User: My starting design is a 92-residue minibinder against a nuclear transport factor 2 family protein from Pseudomonadota. How does it sit?

Target: MSVEQNTAAEVKRTIERLIQAATTFDLDALEQIYHDDLKVFMIDNQGQTLVADKTVINAMFQSKRDNKEPALNTWADIHNIDASQDKAHVLISRKAKFLALEQLYILSIDLIKTGENWQVLREVISPRPHLEQAA

Starting binder: MKKKFNLDGLRIVFKFKSRKTGETFVFEFRADNPSGKELSEVDIALLNLLKFEIRQAFYVLFEDDDATDKTVDKLKKKMKKKLEKYFEKLLQ

Computed backbone of the complex, before any changes:
Amino acid sequence: MSVEQNTAAEVKRTIERLIQAATTFDLDALEQIYHDDLKVFMIDNQGQTLVADKTVINAMFQSKRDNKEPALNTWADIHNIDASQDKAHVLISRKAKFLALEQLYILSIDLIKTGENWQVLREVISPRPHLEQAA
Amino acid sequence: MKKKFNLDGLRIVFKFKSRKTGETFVFEFRADNPSGKELSEVDIALLNLLKFEIRQAFYVLFEDDDATDKTVDKLKKKMKKKLEKYFEKLLQ
């Protein structure tokens, strides 16, 4: 396997670990996967942006764990992985149910390799209706 | 500042426009803060995340043409229950 194929495989494994940790509220794993400078940009149905940092995202997962919320949907469809030696981008679709309503959303995820580990530095999360309407 | 908020409670207003009729729906949720508990920046951010999730649920309902009086009322009930649970924990 080429260096690029091995690097992409490392990034894919990191995304799979992220999905497992996030959907089960595994705070210890999330602490390792999220970069300390994490920013998550969430786009609402009206096109407005909500921004959360690592502290807020960790608090959100802690709250879900404390409230004993059921595990989140693990469905994922990776559309693209673009990886270099120390930076990567992943385009991925995820599903979520909120109040029993299923929604598909697209995530643009930026990762940086710190030492031997890939960490998530940025996520942009956009609702599915924009992508559904493209047809 | 910690002491400058929520003396009369928290009011959340959701506004949606029906694609079919153009009619605007307004939902209001109020939570009183009788204990006078101060809310941190993290508490406010978590509330904003919850508001974001609720808006998305309503948007999905109104965009997929399954919005009926029954399904809207069901979603309102679930939304209210989730908000009540959140504020109960937050203000303990």
């Amino acid at each position: 396997m080429s260096v690029e194929q091995n690097t992409a495989a490392e990034v894919k494994r990191t995304i799979e670990r992220l999905i497992q940790a996030a959907t089960t509220f595994d705070l210890d794993a999330l602490e390792q996967i999220y970069h300390d400078d994490l920013k998550v940009f969430m786009i609402d149905n009206q096109g407005q942006t909500l921004v959360a940092d690592k502290t807020v995202i960790n608090a959100m997962f802690q709250s879900k764990r404390d409230n004993k919320e059921p595990a989140l949907n693990t469905w994922a469809d990776i559309h693209n992985i673009d990886a270099s030696q120390d930076k990567a981008h992943v385009l991925i679709s995820r599903k979520a149910k909120f109040l029993a309503l299923e929604q598909l959303y697209i995530l643009s995820i930026d990762l940086i390799k710190t030492g031997e580990n890939w960490q998530v530095l940025r996520e942009v999360i956009s609702p599915r209706p924009h992508l559904e309407q493209a047809a | 500042m910690k002491k400058k908020f929520n003396l009369d409670g928290l009011r959340i207003v959701f506004k949606f426009k029906s694609r079919k009729t153009g009619e605007t729906f307004v939902f209001e949720f109020r939570a009183d803060n009788p204990s006078g508990k101060e809310l941190s920046e993290v508490d406010i951010a978590l509330l904003n995340l919850l508001k974001f999730e609720i808006r998305q649920a309503f948007y999905v309902l109104f965009e997929d043409d399954d919005a009926t009086d029954k399904t809207v009322d069901k979603l309102k009930k679930k939304m209210k229950k989730k908000l009540e649970k959140y504020f109960e924990k937050l203000l303990q």

Model: All structures and binding outcomes here are computed rather than measured. The binder's first helix supplies most of the interface. Its Ala45, Leu46 and Leu49 meet a target helix bearing Val56, Ala59 and Met60, while its Phe52 lies on the target's strands. Further along, it passes the target's Phe98–Leu101 loop, which the second helix also reaches. Each variant is built on the best design so far, the template, and compared with it.

User: In the first helix, Ala45 touches target Val56, Ile54 has no steady partner, and Arg55 forms a salt bridge with target Asp44. What does A45D/I54M/R55T do to binding?

Model: Predicted binding is about unchanged, so the template stays. Asp45 still touches target Val56, Met54 reaches target Phe98, and the salt bridge disappears. New packing may offset the lost charge pair.

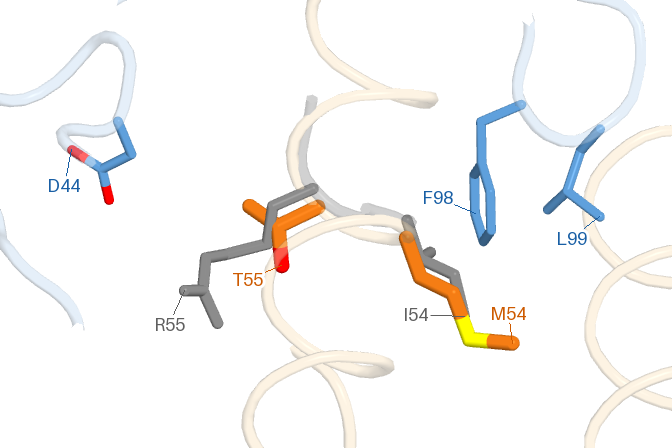
I54M/R55T near target Asp44, Phe98 and Leu99, with old side chains gray, new ones orange and target residues blue. Dashes in these pictures mark polar contacts in a single prediction; the description keeps to bonds found in a majority of the models.

User: Binder Leu50 has no steady contact, and Glu53 rests against target Phe98. Does L50E/E53D make a better or worse binder?

Model: A far worse one, as predicted, with no reliable placement on the target. Contacts therefore cannot explain it, though extra charge near a hydrophobic loop could be costly.

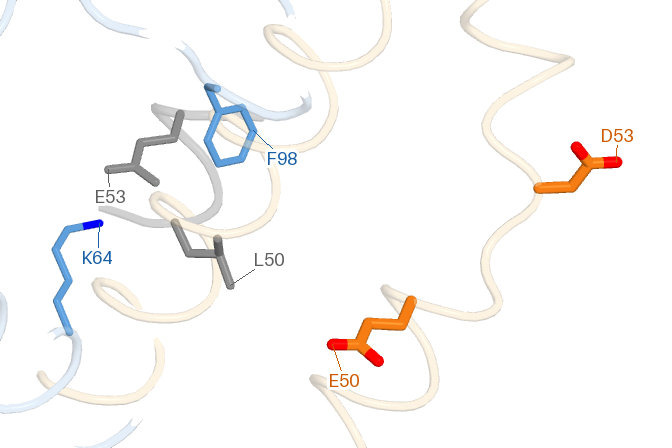
L50E/E53D laid onto the template's pose, near target Lys64 and Phe98.

User: Glu53 meets target Phe98, and Gln56 meets target Gln103. How does E53V/Q56E affect binding strength?

Model: Computed strength decreases. Val53 keeps its partner, while Glu56 hydrogen-bonds to target Asn45 but sits near target Asp44. Repulsion between the acids may outweigh the new bonds.

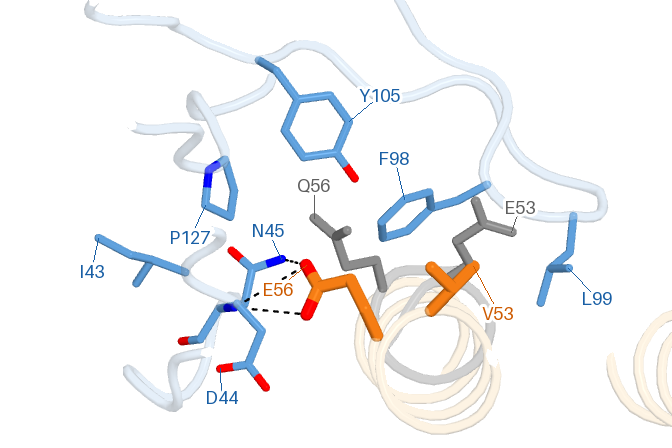
E53V/Q56E with target Asp44, Asn45 and Phe98.

User: Phe52 lies on target Met42, Ile43, Asp44 and Leu50, and Val60 on target Gln103. What follows from F52W/V60Y?

Model: Binding is predicted to strengthen, and this becomes the template. Trp52 spans target Met42, Leu50, Phe98 and Tyr105, while Tyr60 meets target Leu101, Gln103 and His130. The larger side chains probably bridge strands and loops better, though neither is tested alone.

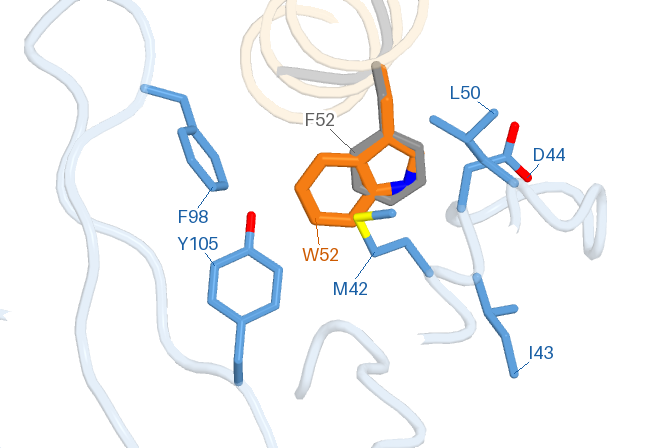
F52W among target Met42, Leu50, Phe98 and Tyr105.

User: Y60F/L75T changes that tyrosine and the second helix's Leu75, which touches target Leu99 and Leu101. Is the binder better or worse?

Model: Worse, in the prediction. Phe60 moves toward target Tyr105 and Pro127, and Thr75 loses the loop. Losing either the tyrosine hydroxyl or the leucine's hydrophobic reach could be responsible.

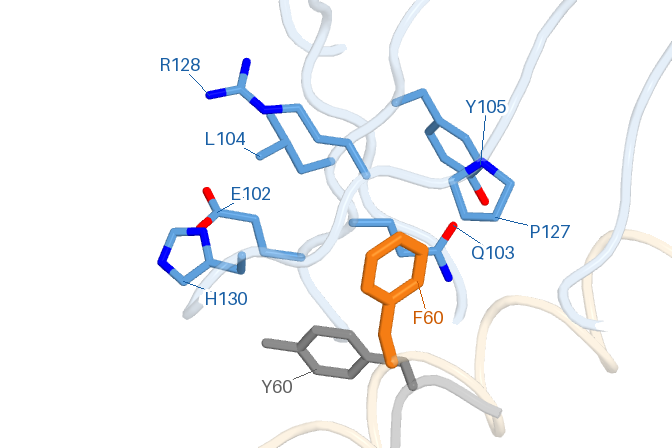
Y60F with target Gln103, Tyr105, Pro127 and His130.

User: In the first helix, Asn48 touches target Leu50, and Glu53 target Phe98. What is the impact of N48Q/E53D?

Model: Modelled binding strength falls. Gln48 keeps its partner, and Asp53 hydrogen-bonds to the backbone of target Leu99 and Ala100. The binder shifts, however, and its Ile54, Gln56 and Ala57 lose contacts with that loop, perhaps costing more than the bonds repay.

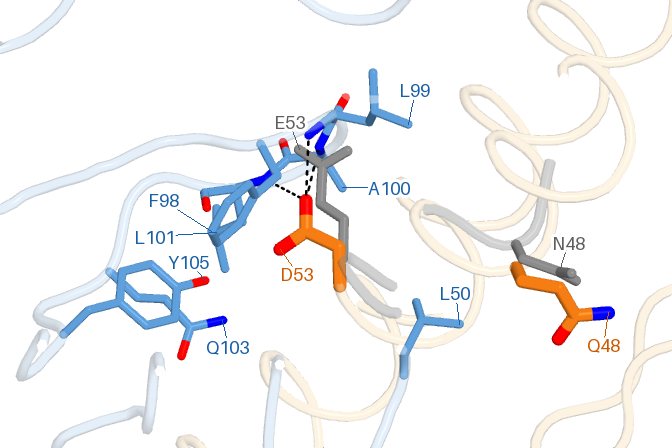
N48Q/E53D with target Leu50, Phe98, Leu99 and Ala100.

User: In the binder's loops, Arg19 has no steady partner and Asp64 grazes target His130. Helical Leu75 meets target Leu99 and Leu101. What consequence does R19N/D64L/L75Y have?

Model: Essentially none for predicted binding, so the template stays. Neither new loop residue holds the target, and Tyr75 keeps only target Leu101. Contacts around target Phe98 are redistributed, with gains and losses that may cancel.

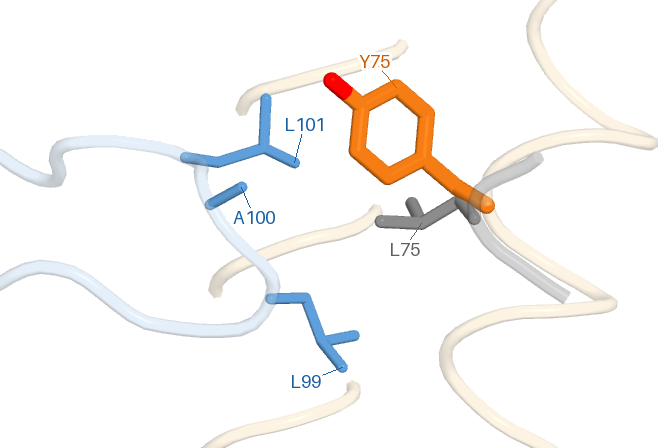
L75Y beside target Leu99, Ala100 and Leu101.

User: With Glu53 against target Phe98 and Asp64 brushing target His130, is E53D/D64E better or worse?

Model: It is predicted to be worse. Asp53 again bonds to the target loop's backbone, while Glu64 only skims the surface. The pose shifts again, and binder Ile54 and Gln56 lose loop contacts, suggesting the same trade of packing for hydrogen bonds.

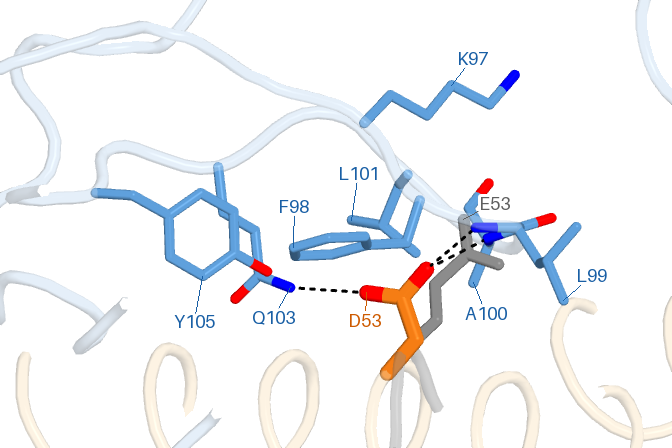
E53D with target Phe98, Leu99, Ala100 and Gln103.

User: Asn48 touches target Leu50, Glu53 target Phe98, and Ala57 target Phe98 and Leu99. How does N48R/E53D/A57I affect binding strength?

Model: Predicted strength increases, and all three substitutions enter the template. Arg48 only brushes target Leu50, Asp53 makes its backbone bonds, and Ile57 reaches target Leu101 and Gln103. In the shifted pose, binder Leu49 and Leu50 meet target Leu99. Since the earlier Asp53 variants lost ground, the larger Ile57 may supply packing this pose needs, although Arg48 could contribute.

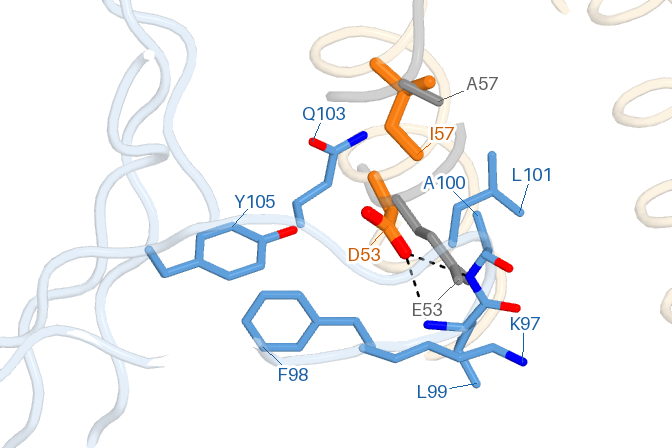
E53D/A57I with target Phe98, Leu99, Ala100, Leu101 and Gln103.

User: Glu28, on the binder's second strand, has no steady contact, and Met79, on its second helix, touches target Leu101. What does E28D/M79T do?

Model: Computed binding becomes much weaker. Asp28 stays off the target, Thr79 meets target Leu99, and binder Leu49 and Leu50 lose the loop. Threonine tends to suit helices poorly, as aspartate does strands, so either might disturb the fold supporting the interface.

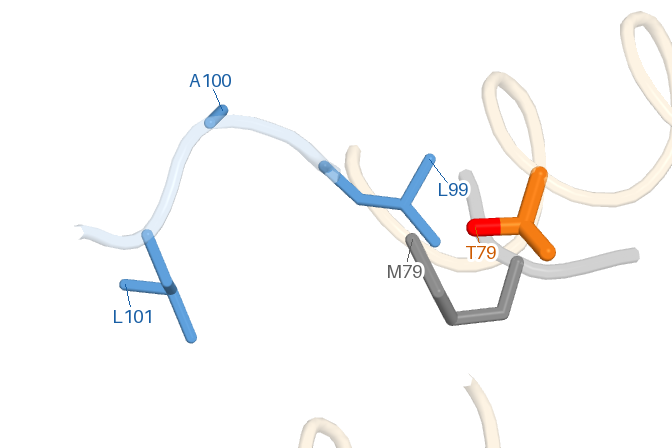
M79T beside target Leu99, Ala100 and Leu101.

User: Phe29, on that strand, has no steady partner, and Val42, in the first helix, grazes target Thr55 and Ala59. Is F29I/V42T better or worse?

Model: Far worse by prediction, with no dependable pose from which to read contacts. Removing the aromatic ring might loosen the binder's own core, but threonine's effect cannot be separated.

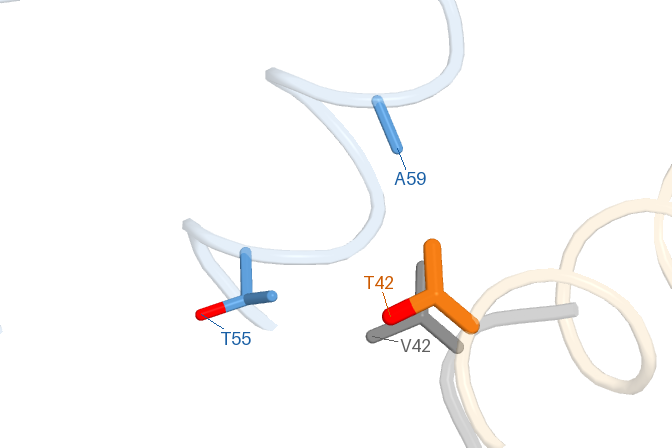
V42T near target Thr55 and Ala59.

User: Loop residue Gly36 has no steady contact, Val42 skims that target helix, and Ala45 rests on target Val56. What is the impact of G36S/V42T/A45G?

Model: Expected binding strength drops sharply. Ser36 stays off the target, Thr42 meets target Thr55, and Gly45 hardly reaches target Val56. The pose shifts, taking binder Leu49 and Leu50 off the target loop. Glycine and threonine may destabilize the first helix.

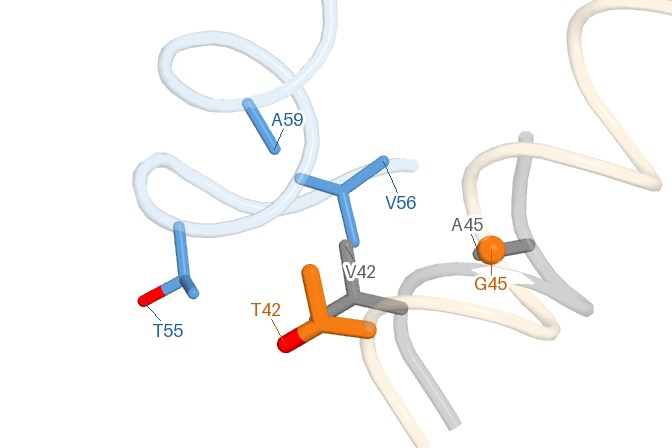
V42T/A45G with target Thr55, Val56 and Ala59.

User: Arg55 now hydrogen-bonds to target Gln46 and lies against target Gln48. Tyr86, in the second helix, touches target Leu99. What follows from R55K/Y86I?

Model: Predicted binding weakens. Lys55 merely brushes target Gln48, and Ile86 has no steady contact. Both replacements may lack the reach of the originals.

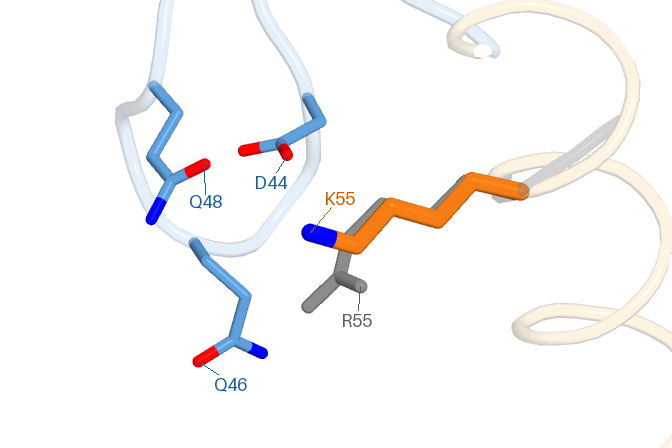
R55K near target Asp44, Gln46 and Gln48.

User: Trp52 covers target Met42, Ile43, Asp44, Leu50 and Phe98 and bonds to the backbone of target Gln48. Ile57 meets target Leu101 and Gln103. Is W52F/I57A better or worse?

Model: The modelled binder is far worse. Phe52 keeps the strand packing but loses target Phe98 and, lacking the indole NH, the hydrogen bond. Ala57 scarcely reaches its partners. Bulk probably matters at one or both positions.

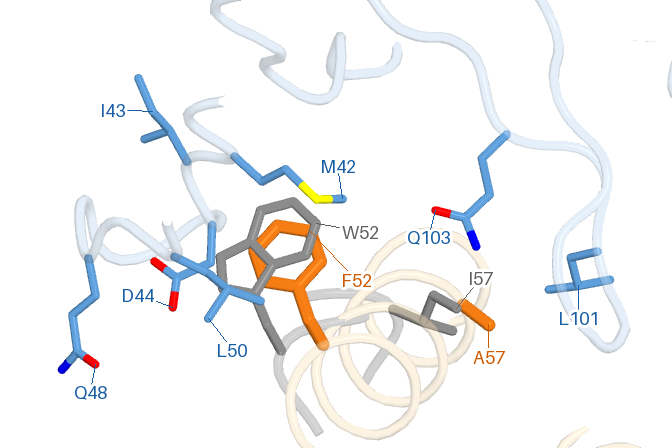
W52F/I57A with target Met42, Gln48, Leu50, Leu101 and Gln103.

User: W52Y/D53L replaces that tryptophan and Asp53, which bonds to the backbone of target Leu99 and Ala100. How does binding strength respond?

Model: It is predicted to fall steeply. Tyr52 bonds to the backbone of target Ile43 and Asp44 but misses target Phe98. Leu53 touches that phenylalanine, yet its side chain cannot hydrogen-bond. Both changes plausibly loosen the hold on the loop.

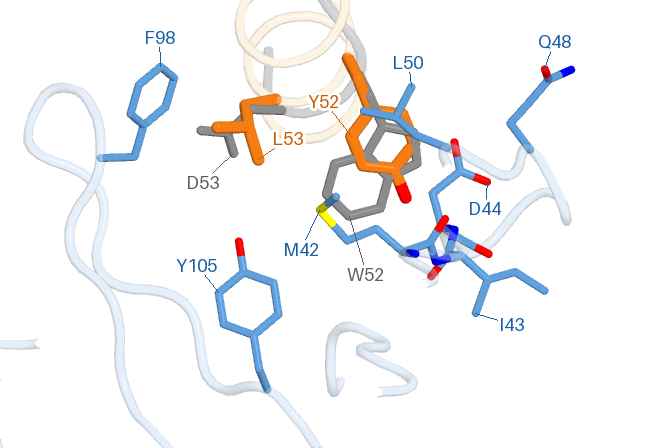
W52Y/D53L with target Ile43, Asp44, Gln48 and Phe98.

User: Phe16, on the binder's first strand, grazes target Gln46, while Trp52 spans the target's strands and Phe98. What does F16Y/W52I do?

Model: Computed binding becomes far weaker, and no trustworthy pose emerges. Isoleucine lacks tryptophan's broad ring and hydrogen-bond donor, a plausible cause, though Tyr16 may share the blame.

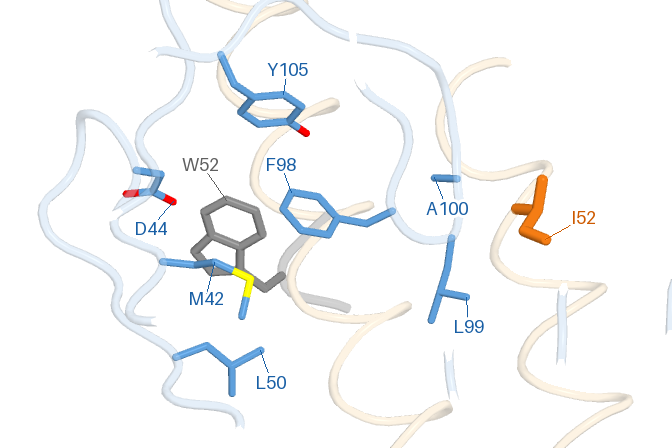
W52I laid onto the template's pose, near target Met42, Leu50 and Phe98.

User: Leu7 and Asp8 sit in a binder loop without steady target contacts. Is L7V/D8K better or worse?

Model: Better, according to the prediction, and it becomes the template. Neither Val7 nor Lys8 holds the target, so contacts do not explain the gain.

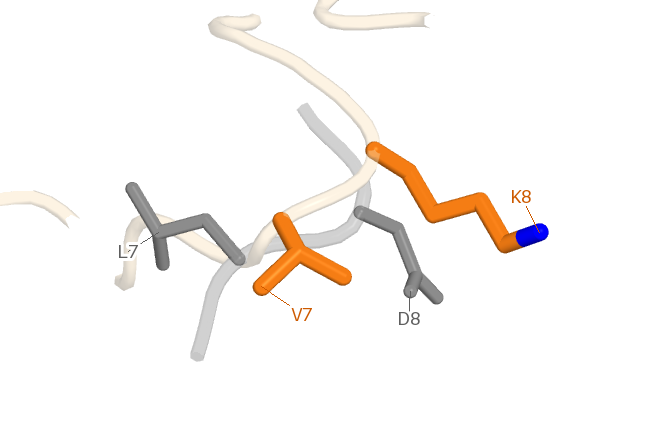
L7V/D8K, with no target residue close enough to draw.

User: Phe25, on the second strand, and Asp65, in a loop, also lack steady target contacts. What is the impact of F25K/D65Y?

Model: Predicted strength decreases greatly, even though Tyr65 gains target Leu131. That contact does not explain the loss; replacing phenylalanine with charged lysine might damage the binder's own packing.

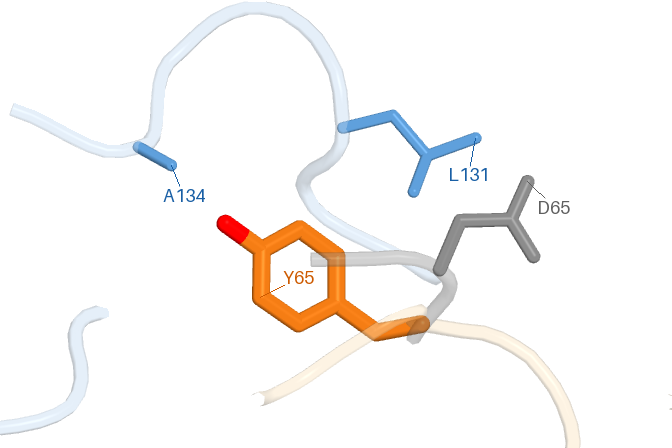
D65Y near target Leu131 and Ala134, with the template laid onto the variant's pose.

User: Which design is best overall?

Model: The one carrying L7V/D8K/N48R/F52W/E53D/A57I/V60Y. It is predicted to bind far better than the start, with a confidently modelled interface.

Final binder: MKKKFNVKGLRIVFKFKSRKTGETFVFEFRADNPSGKELSEVDIALLRLLKWDIRQIFYYLFEDDDATDKTVDKLKKKMKKKLEKYFEKLLQ

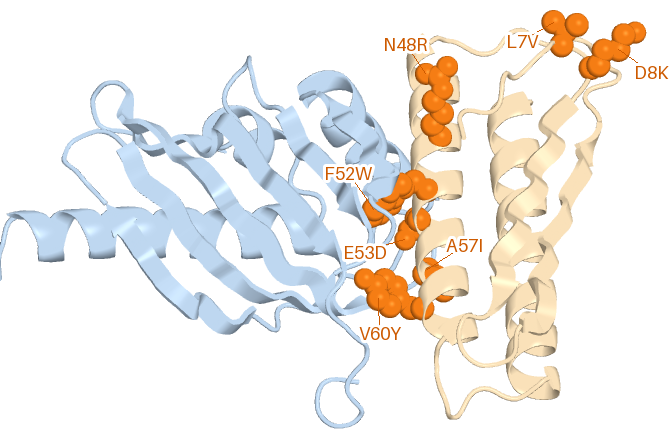
The final complex, with the target pale blue, the binder pale orange and side chains that differ from the start as orange spheres.

User: What does this target want from a binder?

Model: The predictions favor a helix joining the target's strands to its Phe98–Leu101 loop. At binder position 52, they favor tryptophan, which offers broad packing and a backbone hydrogen bond. At 53, they favor aspartate for bonding to the loop backbone, though it came out ahead only alongside Ile57 and Arg48. Leucines at 46, 49 and 50 and isoleucine at 57 cover hydrophobic surface. Along the polar edge, binder Arg55 pairs with target Asp44, Gln56 bonds to target Tyr105, and Tyr60 to the backbone of target Pro127. The second helix adds the long side chains of Met79 and Tyr86 against the loop.

The predictions discourage smaller residues at 52, 57, 79 and 86, an acid at 56 near target Asp44, helix-weakening substitutions at 42 and 45, and removing phenylalanines from the binder's second strand. Because substitutions always came in groups, these preferences for individual positions remain inferences.